User: The target is the sulfurtransferase complex subunit TusD from Thalassotalea.

Target sequence: MKTIAVMITSSPLSNLTATSIALVEQLAARYDTEVIGVFFYQEGALNASASTAIPADEYQTIKQWQTLHQAHSIPLHLCITAAEKRGLSDDWQDSTNILPEFTVSGLGEFVSLYSAADQVIQL

Starting binder sequence: SKLEKIEKLVNEDYSVDFHSVAKMLLEAGLVDEKEVKEANRIMIEILYDEIQKEGNISPELVEKVRYKVLKELLKKVKEKKLNQ

The two are predicted to dock like this:
């Protein structure tokens, strides 16, 4: 069993993100790999936004992340610094615009993920 | 034709999304879900093999592999249509 951590730096509107989702899904389905976490950094932080409205006739990137989390129990780690720079906060006026499937995380959590994984894939 | 419109989109937009093209082909009745799943599986196997060789991959390689797999899928669709 090979443990894999994935870092996502592309926005939910990027075609690269759709490919990244397919990669995570297929790695989670393989008998010889386990995705132990996905870390969202830079523009990737926008994948955690409750405010993004993807037209119904387009690929539902954000819903796909939620489904992967729910189906495979994959932790979705949102970099707090990247999130705040992009207007995402879990303590904005007693509310949040971060989707509940995402865990707000710092550098320490990324280092833990990086150290625990046999391989780290950045997209 | 629907196929010609889809081919034009793929040829003109190197960054076109795999799932968007697959959805258009499905809705047009040009492929079935099994064909889409197989094409996606092949794309990811190629990407995973490249990751094992290099340790990581570039966005440009992802786009290249996606484009190549989409072109092969369209070629198979054209071949099916000619045999009807």
């Amino acid at each position: 069993m090979k443990t894999i951590a994935v870092m996502i730096t592309s926005s939910p509107l990027s075609n690269l993100t759709a490919t990244s989702i397919a990669l995570v899904e297929q790695l989670a389905a393989r008998y010889d790999t386990e995705v132990i976490g996905v870390f969202f950094y830079q523009e990737g932080a926008l994948n955690a936004s409750a405010s993004t409205a993807i037209p119904a006739d387009e690929y539902q990137t954000i819903k796909q992340w939620q489904t992967l989390h729910q189906a495979h129990s994959i932790p979705l780690h949102l970099c707090i610094t990247a999130a705040e720079k992009r207007g995402l906060s879990d303590d904005w006026q007693d509310s949040t615009n971060i989707l509940p499937e995402f865990t707000v995380s710092g550098l320490g959590e990324f280092v833990s993920l990086y150290s625990a994984a046999d391989q780290v894939i950045q997209l | 034709s629907k196929l010609e419109k889809i081919e034009k989109l793929v040829n003109e937009d190197y960054s076109v999304d795999f799932h968007s093209v697959a959805k258009m082909l499905l809705e047009a009745g040009l492929v079935d879900e099994k064909e889409v799943k197989e094409a996606n599986r092949i794309m990811i196997e190629i990407l995973y093999d490249e990751i094992q060789k290099e340790g990581n991959i570039s966005p440009e390689l992802v786009e290249k592999v996606r484009y190549k797999v989409l072109k092969e899928l369209l070629k198979k669709v054209k071949e099916k249509k000619l045999n009807q």

Model: Every structure and effect on binding described here is predicted by computation, not measured.

User: What happens in the binder mutant carrying Glu27Lys and Ile44Ala?

Model: Predicted affinity is much higher, and this mutant becomes the current lead. In the binder's third helix, Ile44 rests against the target's Ala22, Leu23 and Gln26, while alanine keeps only Ala22 and Gln26. Binder Asn40 loses a backbone hydrogen bond to target Gln26, but Glu45 gains a hydrogen bond there, and binder Tyr48 reaches target Ile4. A smaller side chain may let the helix settle better. Position 27 makes no stable contact before or after, though the pairing prevents crediting alanine alone.

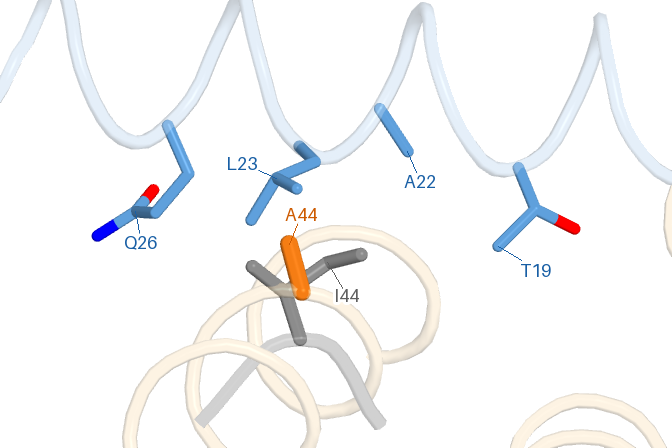
Binder Ile44Ala near target Ala22, Leu23 and Gln26, with the old side chain gray, the new one orange and target residues blue. Here and below, any dashes link polar atoms that lie close in one sampled model; the description keeps to bonds found in a majority of the models.

User: How does the current lead respond to Arg41Tyr with Tyr48Trp?

Model: Predicted affinity falls sharply, and no reliable bound arrangement emerges. In the lead, Arg41 lies against target Gln26, and Tyr48 nestles among the target's Ile4, Leu27, Arg30, Thr33 and Ile121. Tryptophan may be too large for that mostly nonpolar patch, but either substitution could be responsible.

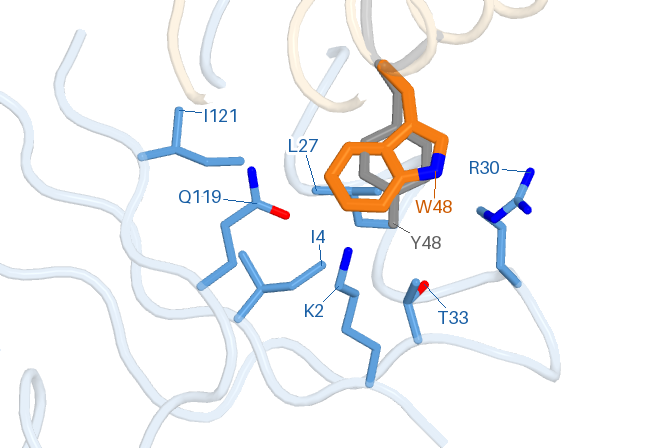
Binder Tyr48Trp among target Ile4, Leu27, Arg30, Thr33 and Ile121.

User: And Glu45Ser together with Tyr48Met?

Model: This mutant has far lower predicted affinity, with no dependable placement on the target. Binder Glu45 normally hydrogen-bonds to target Gln26 and forms a salt bridge with target Arg30. Serine is short and uncharged, while methionine lacks the flat ring of Tyr48, so both changes plausibly weaken the same region.

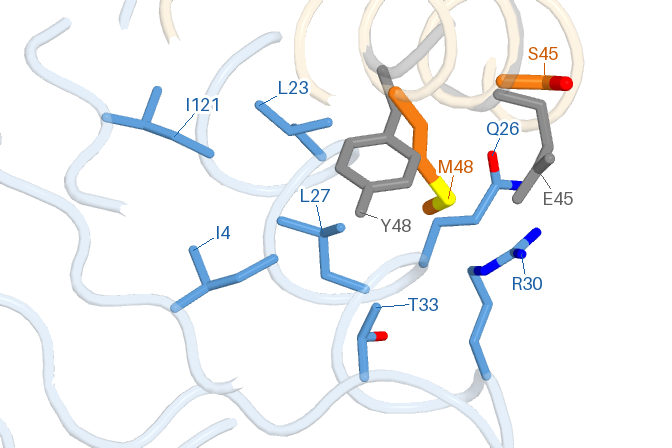
Binder Tyr48Met and Glu45Ser near target Ile4, Gln26, Leu27, Arg30 and Ile121.

User: What about Ser15Asn and Leu47Val?

Model: Predicted affinity is lower. Binder loop residue 15 gives up its faint contact with target Asn15, and binder Asp17 loses that partner too. In the third helix, Leu47 only grazes target Thr19, whereas valine sits against target Leu123. Binder Glu45 also loses its hold on target Gln26. The lost contacts seem to outweigh the new ones, though the substitutions cannot be separated.

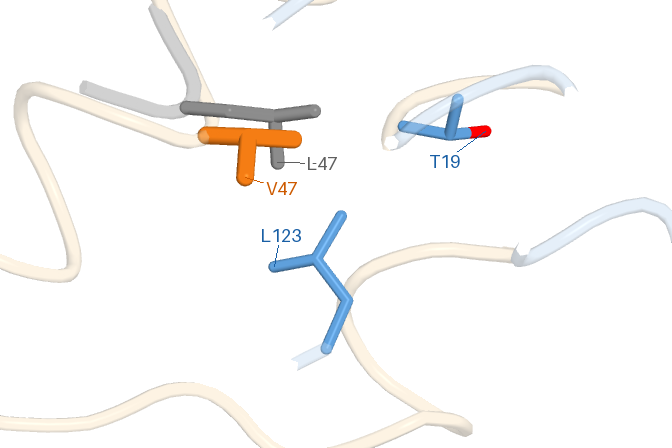
Binder Leu47Val with target Thr19 and Leu123.

User: What does Glu45Leu do alone?

Model: It lowers predicted affinity a great deal. Leucine still leans on target Gln26, but it cannot hydrogen-bond to it or pair with target Arg30. Binder Tyr48 also shifts toward target Leu23 and away from Arg30 and Thr33. This suggests that position 45 needs glutamate's charged, hydrogen-bonding tip as well as its bulk.

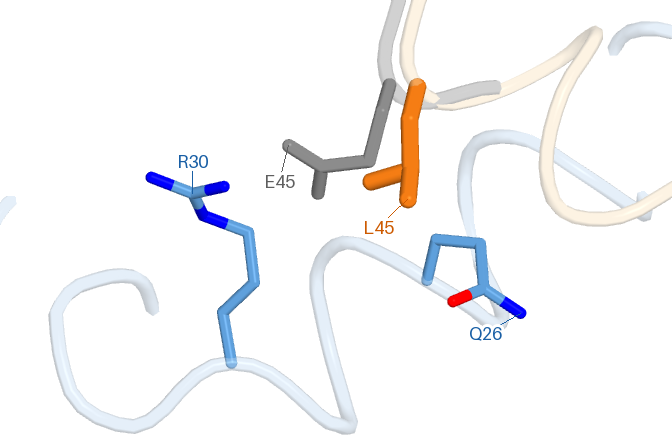
Binder Glu45Leu beside target Gln26 and Arg30.

User: How do Met43Ile and Val62Arg fare?

Model: Predicted affinity drops steeply, and the bound structure becomes uncertain. Binder Met43 only brushes target Ala22, while Val62, in the fourth helix, lies against target Leu16 and Thr19. A long, charged arginine probably suits that small nonpolar contact poorly, although the branched isoleucine could also disturb the third helix.

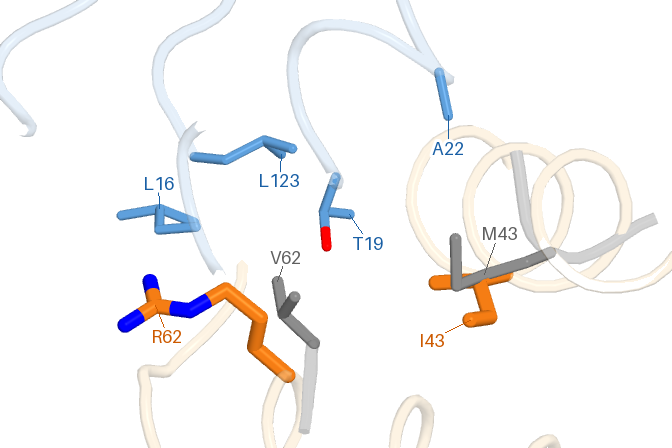
Binder Val62Arg and Met43Ile near target Leu16, Thr19 and Ala22.

User: What is the effect of Glu45Arg?

Model: The mutant is far below the current lead in predicted affinity and finds no convincing binding position. The substitution puts a positive charge where glutamate pairs with target Arg30, which likely turns attraction into repulsion.

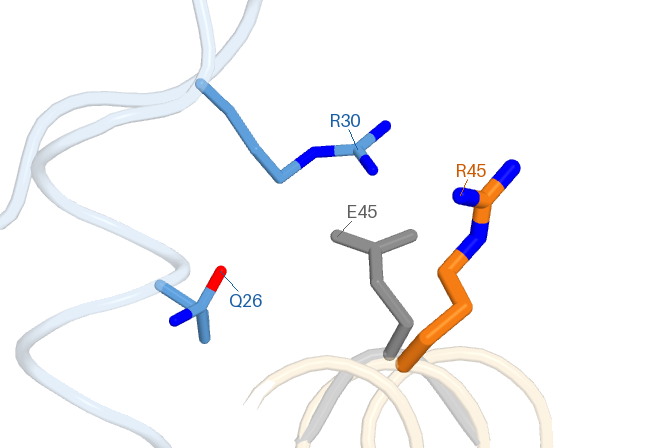
Binder Glu45Arg beside target Gln26 and Arg30.

User: And His19Ser combined with Glu45His?

Model: Predicted affinity is much lower, without a trustworthy model of the complex. In the lead, His19 of the second helix rests on target Tyr59, and serine has no ring to offer it. Histidine at 45 lacks the negative charge that attracts target Arg30. The other substitutions at 45 suggest this loss could suffice, so the role of Ser19 remains open.

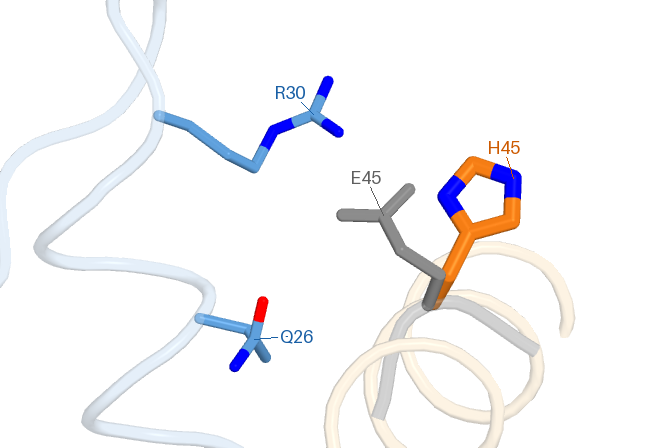
Binder Glu45His beside target Gln26 and Arg30.

User: What if His19Ser comes with Ile46Val?

Model: Again predicted affinity is far lower, and the binder has no well-defined place on the target. Binder Ile46 makes no lasting target contact, which casts suspicion on removing the His19 ring from target Tyr59. Still, valine could alter the binder's own packing.

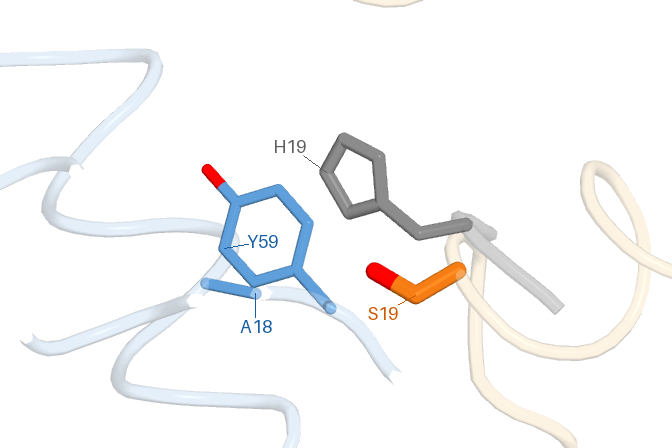
Binder His19Ser near target Ala18 and Tyr59.

User: What comes of Ile57Val?

Model: Predicted affinity rises, and this mutant is now the current lead. Both side chains, in the loop between the binder's third and fourth helices, touch target Leu123. With valine, binder Leu47 reaches Leu123 as well. Meanwhile, binder Ile51 leaves target Ile121, binder Val62 leaves target Thr19, and binder Lys23 loses its hydrogen bond to the backbone of target Asp57. The smaller residue may make room around Leu123, but the contacts do not fully explain the gain.

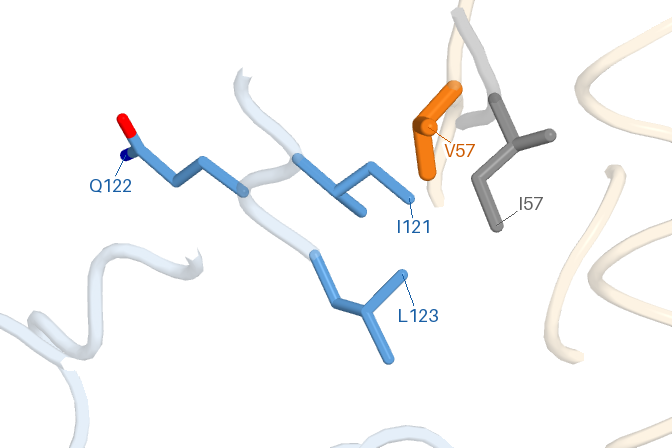
Binder Ile57Val near target Ile121, Gln122 and Leu123.

User: How does this lead take Met43Ile and Glu45Ala?

Model: Its predicted affinity falls a long way. Binder position 43 just skims target Thr19 with either side chain. Alanine at 45 makes a backbone hydrogen bond to target Gln26 but loses the salt bridge to Arg30, and binder Arg41 and Ala44 slip off Gln26. Binder His19 gains contacts with target Asn15 and Ala18, apparently too little to compensate. Losing glutamate is the likelier cause, though isoleucine may contribute.

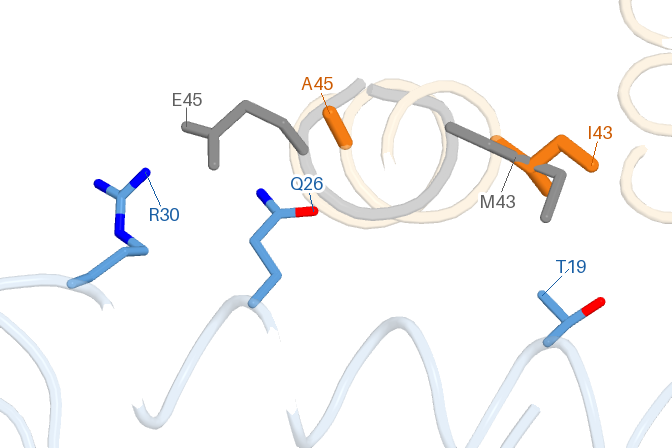
Binder Glu45Ala and Met43Ile near target Thr19, Gln26 and Arg30.

User: What about Ser1Gly with His19Ser?

Model: Predicted affinity is much lower. Binder residue 1 has no persistent target contact in either form. Serine at 19 still touches target Tyr59, but the salt bridge from binder Lys23 to target Asp57 disappears. His19Ser is common to several large drops, so the ring probably helps seat the second helix, although the substitution is not seen alone.

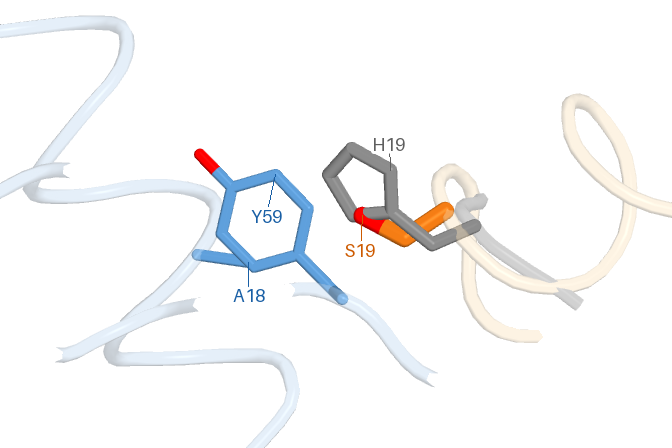
Binder His19Ser with target Ala18 and Tyr59.

User: What does Glu45Leu do now that the binder has Val57?

Model: Here too, predicted affinity is far lower. Leucine keeps contact with target Gln26 but forfeits the hydrogen bond and the salt bridge to Arg30. Binder Tyr48 again trades target Thr33 for Leu23, and binder Leu47 leaves target Leu123. Glutamate may therefore help position the whole helix.

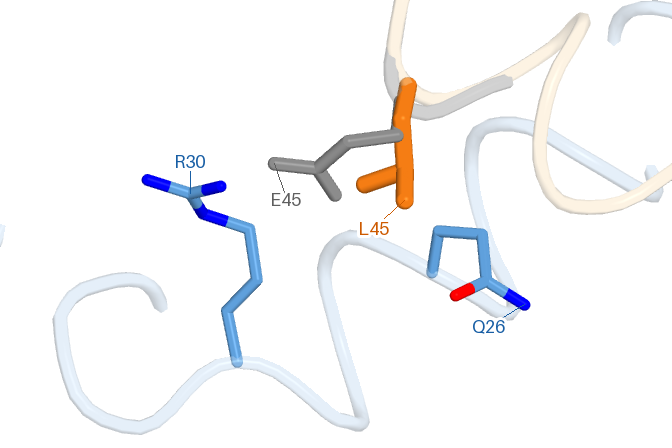
Binder Glu45Leu next to target Gln26 and Arg30.

User: And Ala44Pro?

Model: There is a large drop in predicted affinity. Proline keeps alanine's contacts with target Ala22 and Gln26 and adds Leu23, just as the original isoleucine does. However, binder Glu45 loses its salt bridge to target Arg30, binder Arg41 leaves target Gln26, and binder Leu47 leaves target Leu123. Proline lacks the backbone hydrogen that a helix needs and is bulkier than alanine, so it probably distorts this stretch.

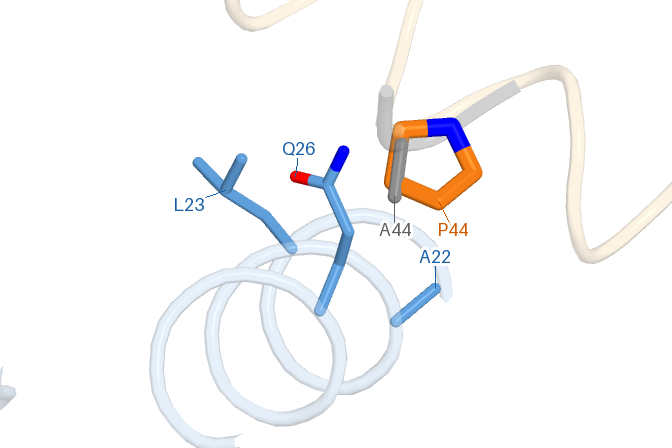
Binder Ala44Pro against target Ala22, Leu23 and Gln26.

User: What happens with Asn40Lys and Tyr48Glu?

Model: Predicted affinity is far lower, and no credible complex forms in the prediction. Binder Asn40 has only a glancing contact with target Ala22, whereas Tyr48 covers the patch around target Ile4, Leu27 and Ile121. Putting a charge on that nonpolar surface is probably costly, even with target Arg30 nearby, though Lys40 may share the blame.

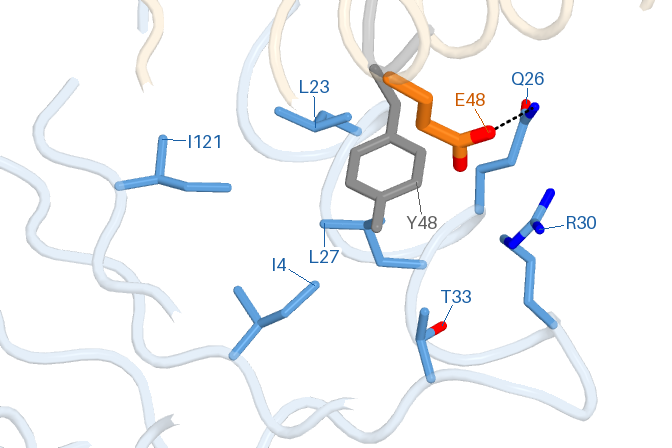
Binder Tyr48Glu among target Ile4, Leu27, Arg30, Thr33 and Ile121.

User: How about Lys23Arg with Arg66Gln?

Model: Predicted affinity is essentially unchanged, so the current lead stays. Binder Lys23's salt bridge to target Asp57 gives way to light arginine contacts along the target loop from Ala56 to Tyr59. In the fourth helix, Arg66 scarcely reaches target Asn15, while glutamine hydrogen-bonds to Asn15 and Thr19. Binder His19 moves from target Tyr59 to Ala18 and Thr19. The gains and losses appear to cancel.

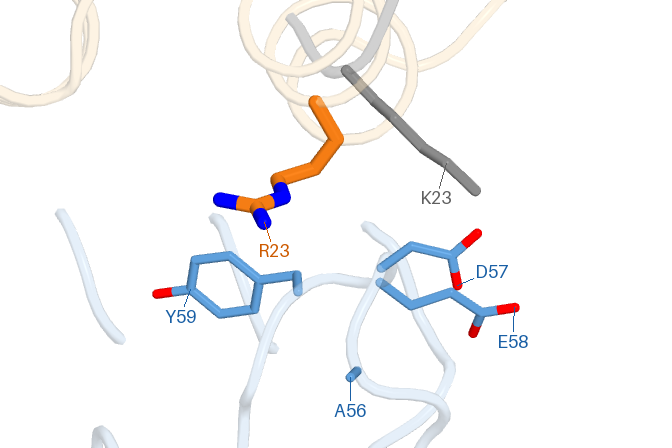
Binder Lys23Arg near target Ala56, Asp57, Glu58 and Tyr59.

User: And Asn40Glu with Arg66Lys?

Model: Predicted affinity is higher, making this mutant the current lead. Binder position 40 stays peripheral, with glutamate lightly touching target Tyr59 as well as Ala22. Lys66 replaces arginine's faint contact with target Asn15 by a hydrogen bond to target Thr19. Binder His19 leaves target Tyr59 to lie against Asn15 and Ala18 and hydrogen-bond to Thr19. Binder Lys23 loses its salt bridge to target Asp57, and binder Arg41 leaves target Gln26. The bonding around Thr19 may help, but similar bonds bring no net gain in the previous mutant, and neither substitution can be credited alone.

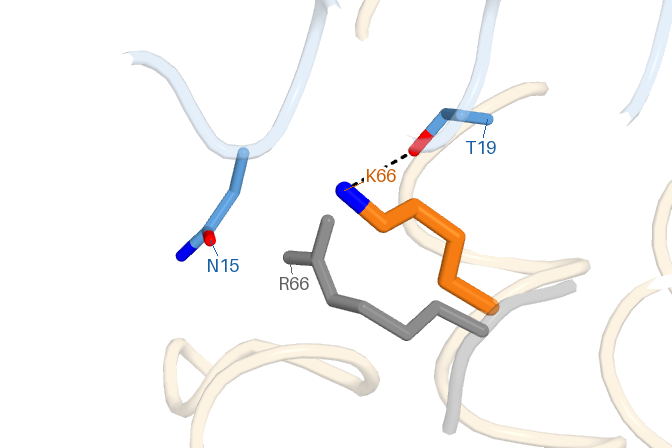
Binder Arg66Lys near target Asn15 and Thr19.

User: Which design is best overall?

Model: It is this last lead, which carries Glu27Lys, Asn40Glu, Ile44Ala, Ile57Val and Arg66Lys. Its predicted affinity is much higher than the starting binder's, and its interface is modelled with confidence.

Final binder sequence: SKLEKIEKLVNEDYSVDFHSVAKMLLKAGLVDEKEVKEAERIMAEILYDEIQKEGNVSPELVEKVKYKVLKELLKKVKEKKLNQ

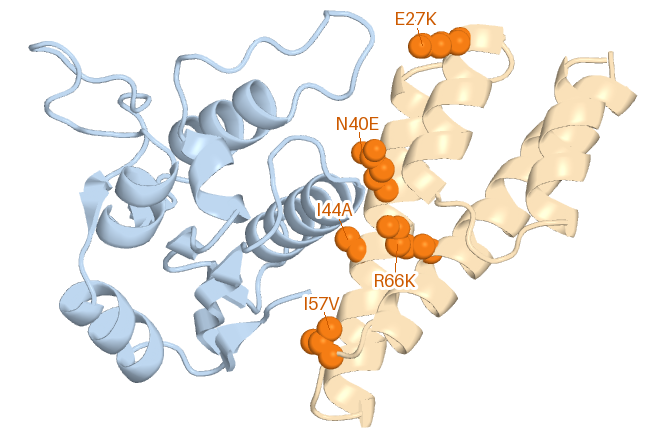
The whole final complex, with the target pale blue, the binder pale orange and side chains that differ from the start as orange spheres.

User: What does this target want from a binder?

Model: The predictions favor an interface centered on the binder's third helix. That means a small, helix-friendly alanine at 44 against target Ala22 and Gln26, and tyrosine at 48 among target Ile4, Leu27, Arg30, Thr33 and Ile121. They strongly favor glutamate at 45, near target Gln26 and Arg30, although its salt bridge and hydrogen bond in earlier leads are not evident in the final model. Nonpolar Leu47 and a compact Val57 cover target Leu123.

Polar side chains suit the surroundings. Binder Asp17, His19, Ser20 and Lys66 hydrogen-bond to target Asn15 or Thr19, and binder Gln52 bonds to target Lys2 and Gln119. Binder Lys23, Lys27 and Lys37 pair with the target's Glu58, Asp57 and Glu25, respectively.

The predictions most clearly disfavor proline at 44 and leucine or arginine at 45. Less certainly, because these come with other substitutions, they argue against replacing Tyr48, shrinking His19 to serine, or introducing isoleucine at 43 or arginine at 62.